# Mutating a minibinder against a Streptomyces nucleoside deaminase

Target, a Streptomyces nucleoside deaminase: MAARTKGAPDPAWKPDPVVSHWAMRQALDQAAYAARTGQLPFGACVIRGVELIGTGHNTVLTDQDVSGHAEINALRAACAKTDEIDLHGCVLYTSCEPCPMCLTACYWARVSGIVYAAKAADATQAGFRQLPNAPAHLSILATAGTRLAGGLMRDEGCRILTNWSATANWSGHQGAYQNDALRQRDSRTAE

Starting binder and first reference: MSAEELLEELAELMVEKRGFSSVEEAKEYVRERFEKYKPLAKGPEELEELYKVIIQGMMEDLQ

Backbone model:
Amino acid sequence: MAARTKGAPDPAWKPDPVVSHWAMRQALDQAAYAARTGQLPFGACVIRGVELIGTGHNTVLTDQDVSGHAEINALRAACAKTDEIDLHGCVLYTSCEPCPMCLTACYWARVSGIVYAAKAADATQAGFRQLPNAPAHLSILATAGTRLAGGLMRDEGCRILTNWSATANWSGHQGAYQNDALRQRDSRTAE
Amino acid sequence: MSAEELLEELAELMVEKRGFSSVEEAKEYVRERFEKYKPLAKGPEELEELYKVIIQGMMEDLQ
């Protein structure tokens, strides 16, 4: 009840259920594509009203770019398409809860909302190294009036992560993204 | 079911539950919603799926 009594400060934040379902499917398709091509399985897109203005998937491995997260790539694509750096009124959809880097990039882009499928805890359970958001990171969004919501198509988001982890080669560059628990399990198996 | 078949079912419910005067009037209203969201889809296959999503959401709202 308490969350409803505050009211939304921006009508564009209240994303249309048609748009949000469609947009999350686009983000999840980008994640699945990354997974099928041996890249880290994360995807995102940016929506303005009823227009897809940017998509992205993780390119950390292929571009040797530690900041090549799906969210960053989707924001870059959206800014390039619109020839603007101000994405107010837009909503970012992402396959997994954004890390502090991506959450802060959304702040600078002034997106009005962020919606994710899988939670950071789901990624951790699947074996990925995660940098959790501290309260200070979340307060940046609240100060900016940017909404953050999760769980949209969460089961599909989780499946993409667990399928990739179960079939992926964690050797090489992927070790930077494997968490301690999975690394210990893999060491015991290899021995 | 095709989007057209689902549209027929939805339009019948709209006549029954929302005071539309005819199935054709209800279909016209739904087709205006299709036009609103059309930019989301990139081709005929995606457009068909998009229309099904729209129709199914509207049917759920009626029930």

All structures and binding outcomes here were computed, not measured.

## K36H, Y37A, E49L

Once K36H, Y37A and E49L were made, the binder was predicted to grip far more loosely than the reference. Y37, on binder helix 2, had hydrogen-bonded to target D16 and rested against target V18, V19 and V50. Alanine can supply neither the bond nor the bulk, making it a likely culprit. However, binder E49 had also touched target W22, and K36 had grazed target D16 and V50. The mutant could not be placed reliably and was dropped.

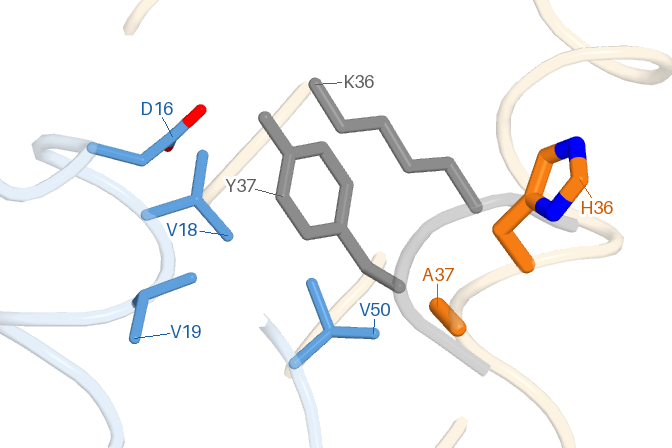
Y37A and K36H laid onto the reference pose by target D16, V18, V19 and V50, with old side chains gray, new ones orange and target residues blue. Dashes in these pictures mark polar contacts in a single prediction; some don't hold up in repeat predictions, and the text doesn't count them.

## K36S, L40I, A41T

The binder with K36S, L40I and A41T underperformed the reference in the prediction, and its position was uncertain. Binder L40 had sat against target V19, W22 and V50, its backbone hydrogen-bonded to W22, while K36 and A41 were marginal. Isoleucine and threonine branch close to the backbone and may have disturbed that fit at the end of helix 2.

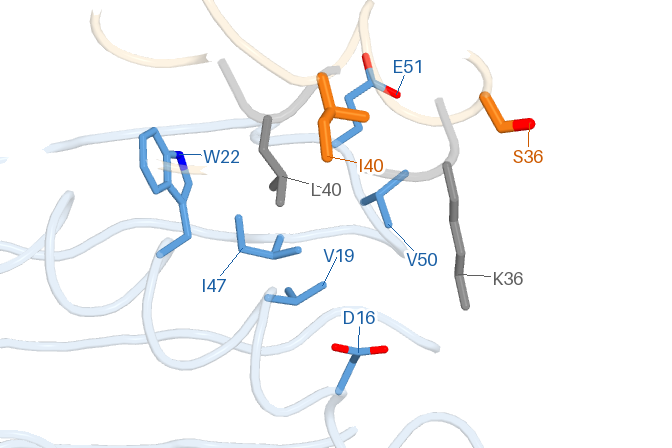
L40I and K36S laid onto the reference pose near target D16, V19, W22 and V50.

## K36E, L50W, I54T

Mutant K36E/L50W/I54T was modelled as a severely compromised binder, without a dependable pose. On binder helix 3, L50 had met target W22 and I54 had met target V18. Tryptophan may have been too bulky, threonine offered less hydrophobic surface, and glutamate put a negative charge near target D16. These effects could not be separated.

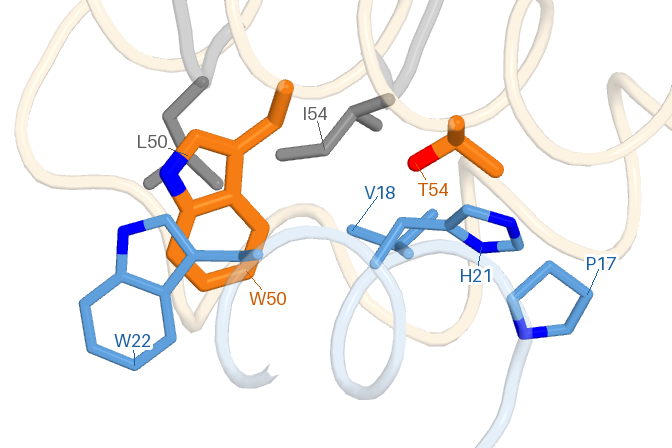
L50W and I54T with target P17, V18, H21 and W22.

## L13R

For L13R, the predicted change in binding was a decrease. L13, on binder helix 1, had no consistent contact with the target, so the contacts did not explain the loss or the mutant's uncertain placement.

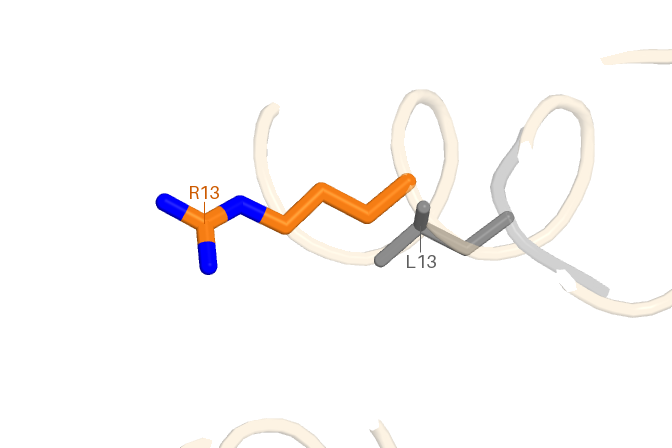
L13R, with no target residue close enough to draw.

## P39I, L40E, L50K

With P39I, L40E and L50K in place, the expected grip was looser than the reference's, and no trustworthy pose emerged. Binder P39 had touched target V50, and both leucines had touched target W22. Putting charged side chains against this largely nonpolar surface was probably costly, though losing the proline may also have mattered.

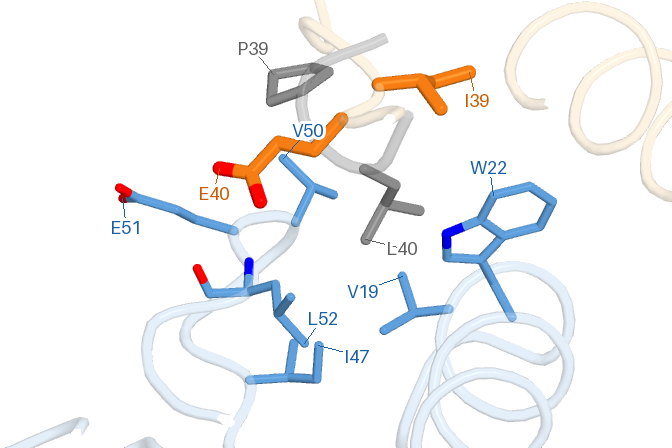
L40E and P39I laid onto the reference pose near target V19, W22 and V50.

## K36L, P39Q, L50F

The binder with K36L, P39Q and L50F fell short of the reference in predicted binding and could not be positioned with confidence. Phenylalanine might have suited target W22, but it came with a polar replacement for the proline beside target V50 and the loss of a lysine near target D16. The starting design remained the reference.

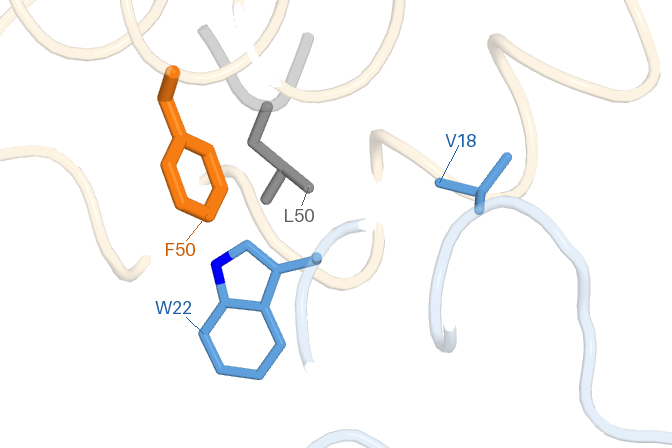
L50F with target V18 and W22.

## L13R, E46L, G57S

Mutant L13R/E46L/G57S was modelled as an improved binder and became the reference. On binder helix 3, L46 kept the glutamate's contact with target W22, now with a wholly nonpolar side chain. S57 brushed target P17 and V18, where glycine had made no lasting contact, and serine may also have steadied the helix. R13 stayed off the interface and had hurt alone, so the other two mutations were likelier contributors. The gain came despite binder K42 approaching the like-charged target K81.

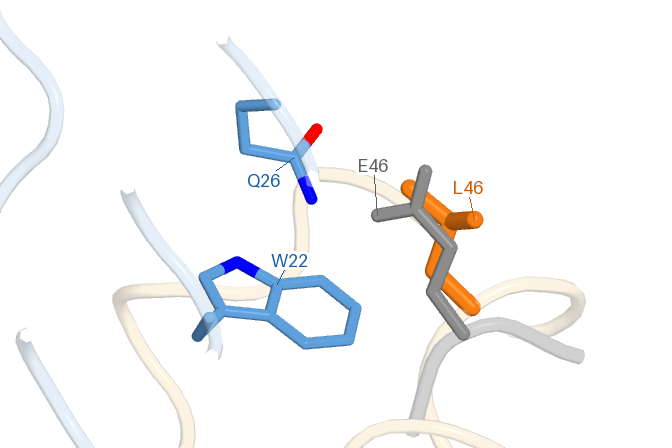
E46L with target W22 and Q26.

## L46E, L50Y

For L46E with L50Y, predicted binding increased, and both were carried into the new reference. Where binder L50 had touched only target W22, Y50 lay against V18, H21 and W22, its broad ring plausibly bridging the three. The restored E46 only grazed target R25.

The pose shifted too. Binder E49 gained contact and a hydrogen bond with target H21, and binder V53 reached target P17. Meanwhile binder Y37 and P39 left target V50, and L40 lost its backbone bond to target W22. The interface thus leaned more on helix 3. Tyrosine was the likelier cause, but was not tested alone.

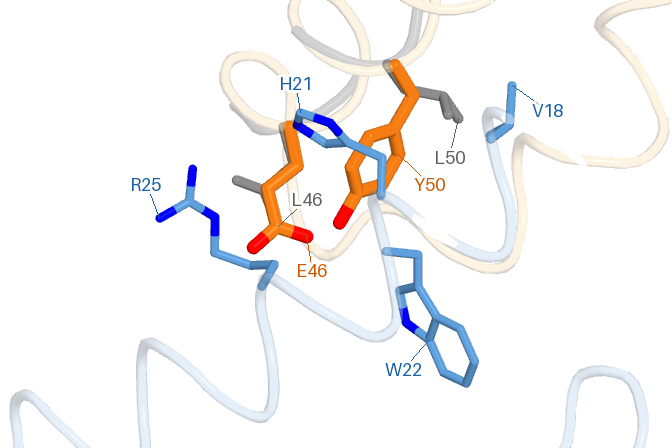
L50Y and L46E, with the old binder laid onto the new pose, by target V18, H21, W22 and R25.

## L40N

Once L40N was made, the binder was predicted to hold far more loosely than the reference, and its placement became unreliable. Binder L40 had still covered target V19 and W22. Asparagine is similar in size but polar, so this single mutation suggested that hydrophobic contact there was important.

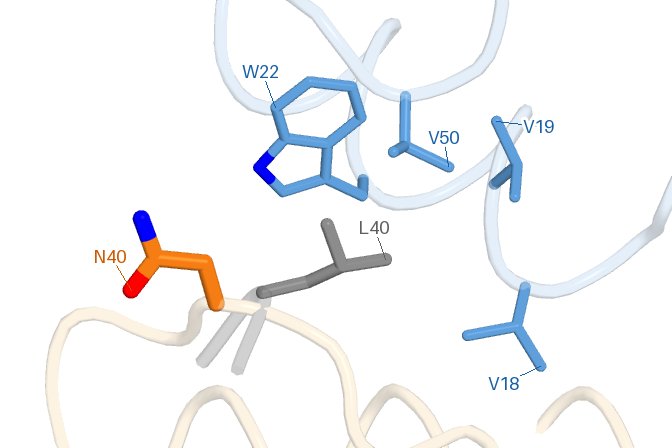
L40N laid onto the reference pose near target V18, V19, W22 and V50.

## R13K, L40M, Y50L

The binder with R13K, L40M and Y50L trailed the reference by a large predicted margin, with no clear pose. R13K kept its charge and lay away from the target. More probably, the loss came from removing the ring that spanned target V18, H21 and W22, from putting a more flexible methionine against target V19 and W22, or from both.

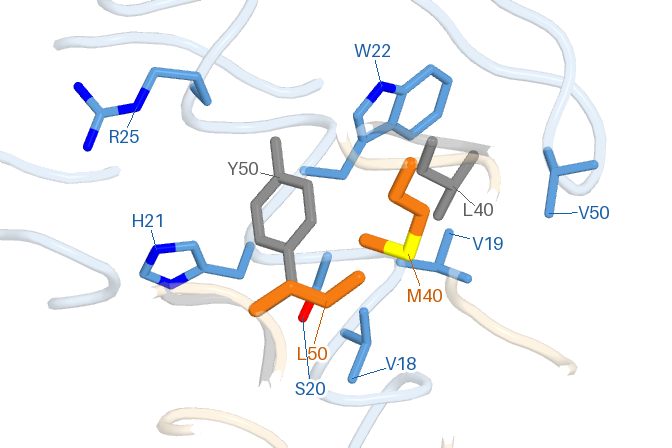
L40M and Y50L laid onto the reference pose near target V18, V19, H21 and W22.

## K36A, L40M, Y50M

Mutant K36A/L40M/Y50M was modelled as a badly compromised binder of uncertain placement. Binder K36 no longer contacted the target consistently, which pointed to the two methionines. Both were nonpolar, so hydrophobicity alone seemed insufficient around target W22; shape probably mattered too.

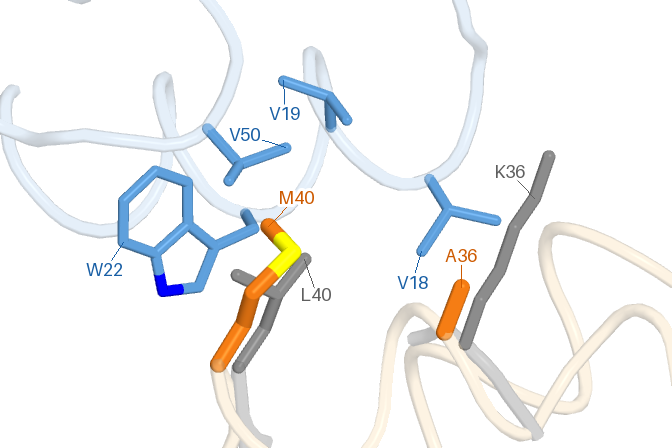
L40M and K36A with target V18, V19, W22 and V50.

## S21K, P44E

For S21K with P44E, predicted binding was essentially unchanged, and the reference was kept. Binder position 21, in a loop, and position 44, on helix 3, made no regular target contact before or after, which probably explained why the new charges were tolerated.

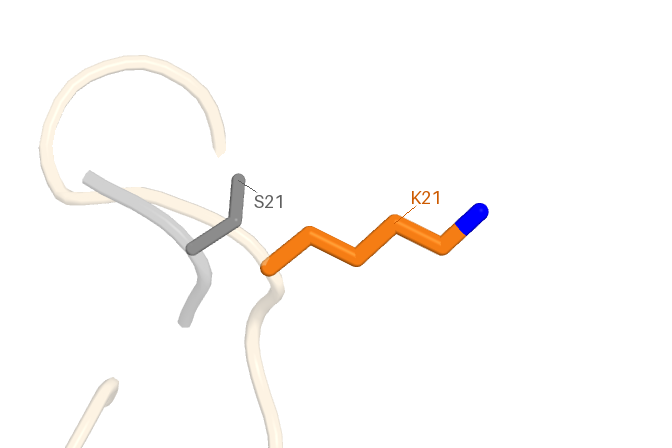
S21K, with no target residue close enough to draw.

## K42M, E49Q

With K42M and E49Q, the expected grip was far looser than the reference's. Binder E49 had lain against target H21, hydrogen-bonded to it and formed a salt bridge with target R25. Loop residue K42 had only skimmed target Q26 and D29. The mutant took a different pose, in which neither new residue kept a contact. Glutamine retains glutamate's shape but lacks its charge, so the lost salt bridge was a plausible cause, though K42M could have contributed.

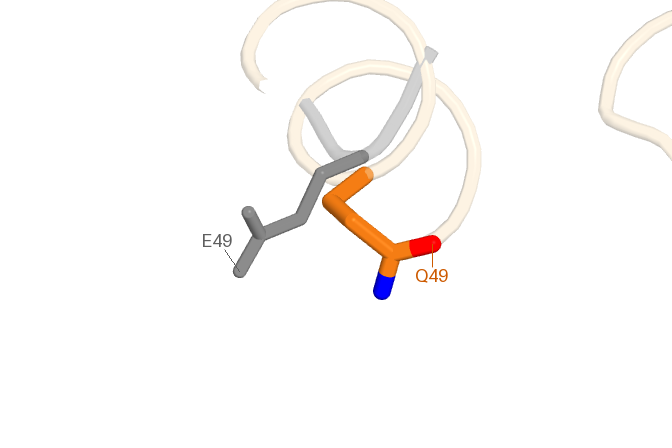
E49Q, with the old binder laid onto the new pose and no target residue close enough to draw.

## L40Y, Y50Q

The binder with L40Y and Y50Q was predicted to underperform the reference greatly, and it had no credible pose. Tyrosine may have crowded the space by target V19 and W22, while glutamine removed the aromatic face from target V18, H21 and W22. The reference stood.

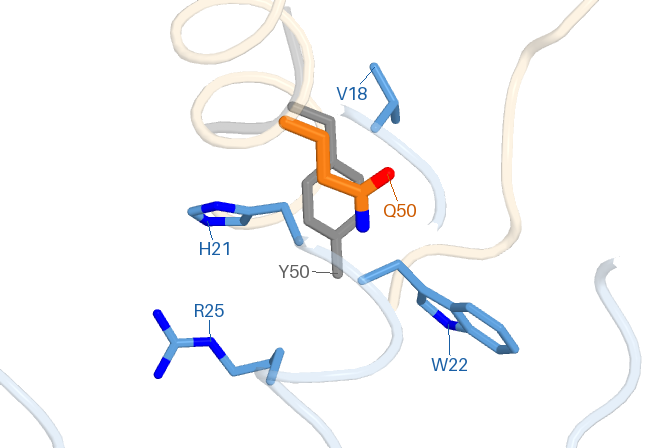
Y50Q laid onto the reference pose near target V18, H21, W22 and R25.

## I54L

Mutant I54L was modelled as an improved binder and became the reference. Both side chains rested against target V18 from binder helix 3, so the contacts did not explain the gain. Leucine's different branching may have fitted better, and it generally favors helices more than isoleucine does.

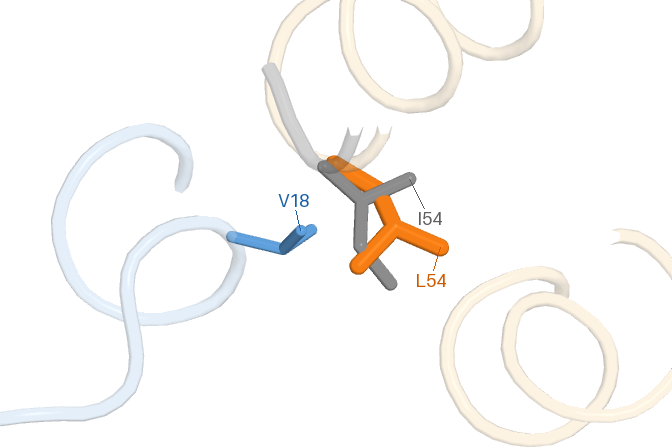
I54L with target V18.

## The resulting design

The best design carried L13R, L50Y, I54L and G57S. It was predicted to bind far better than the start, with a confidently modelled interface.

Final binder: MSAEELLEELAERMVEKRGFSSVEEAKEYVRERFEKYKPLAKGPEELEEYYKVLIQSMMEDLQ

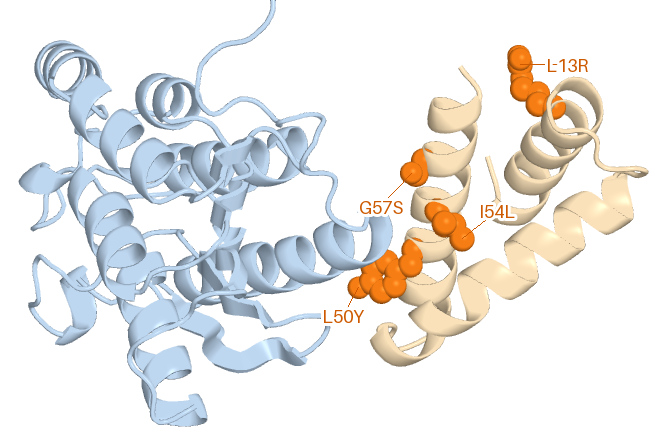
The final complex, with the target pale blue, the binder pale orange and side chains that differ from the start as orange spheres.

## What this target wants

The predictions favored close coverage of the target's helical patch of P17, V18, V19, H21 and W22. From binder helix 2, this meant leucine at 40 against V19 and W22, and tyrosine at 37 against V18, hydrogen-bonded to D16. From helix 3, it meant tyrosine at 50 across V18, H21 and W22, leucine at 54 on V18, valine at 53 against P17, V18 and H21, and a small serine at 57 on P17. At the polar edge, glutamate at 49 paired with target H21 and R25.

The predictions argued against a polar residue at binder position 40. Less directly, since the mutations came in groups, they disfavored other shapes at 40, removing the ring at 37 or 50, and neutralizing 49. Tryptophan and phenylalanine at 50 appeared only in weaker multiple mutants, so it remained open whether another ring could replace tyrosine.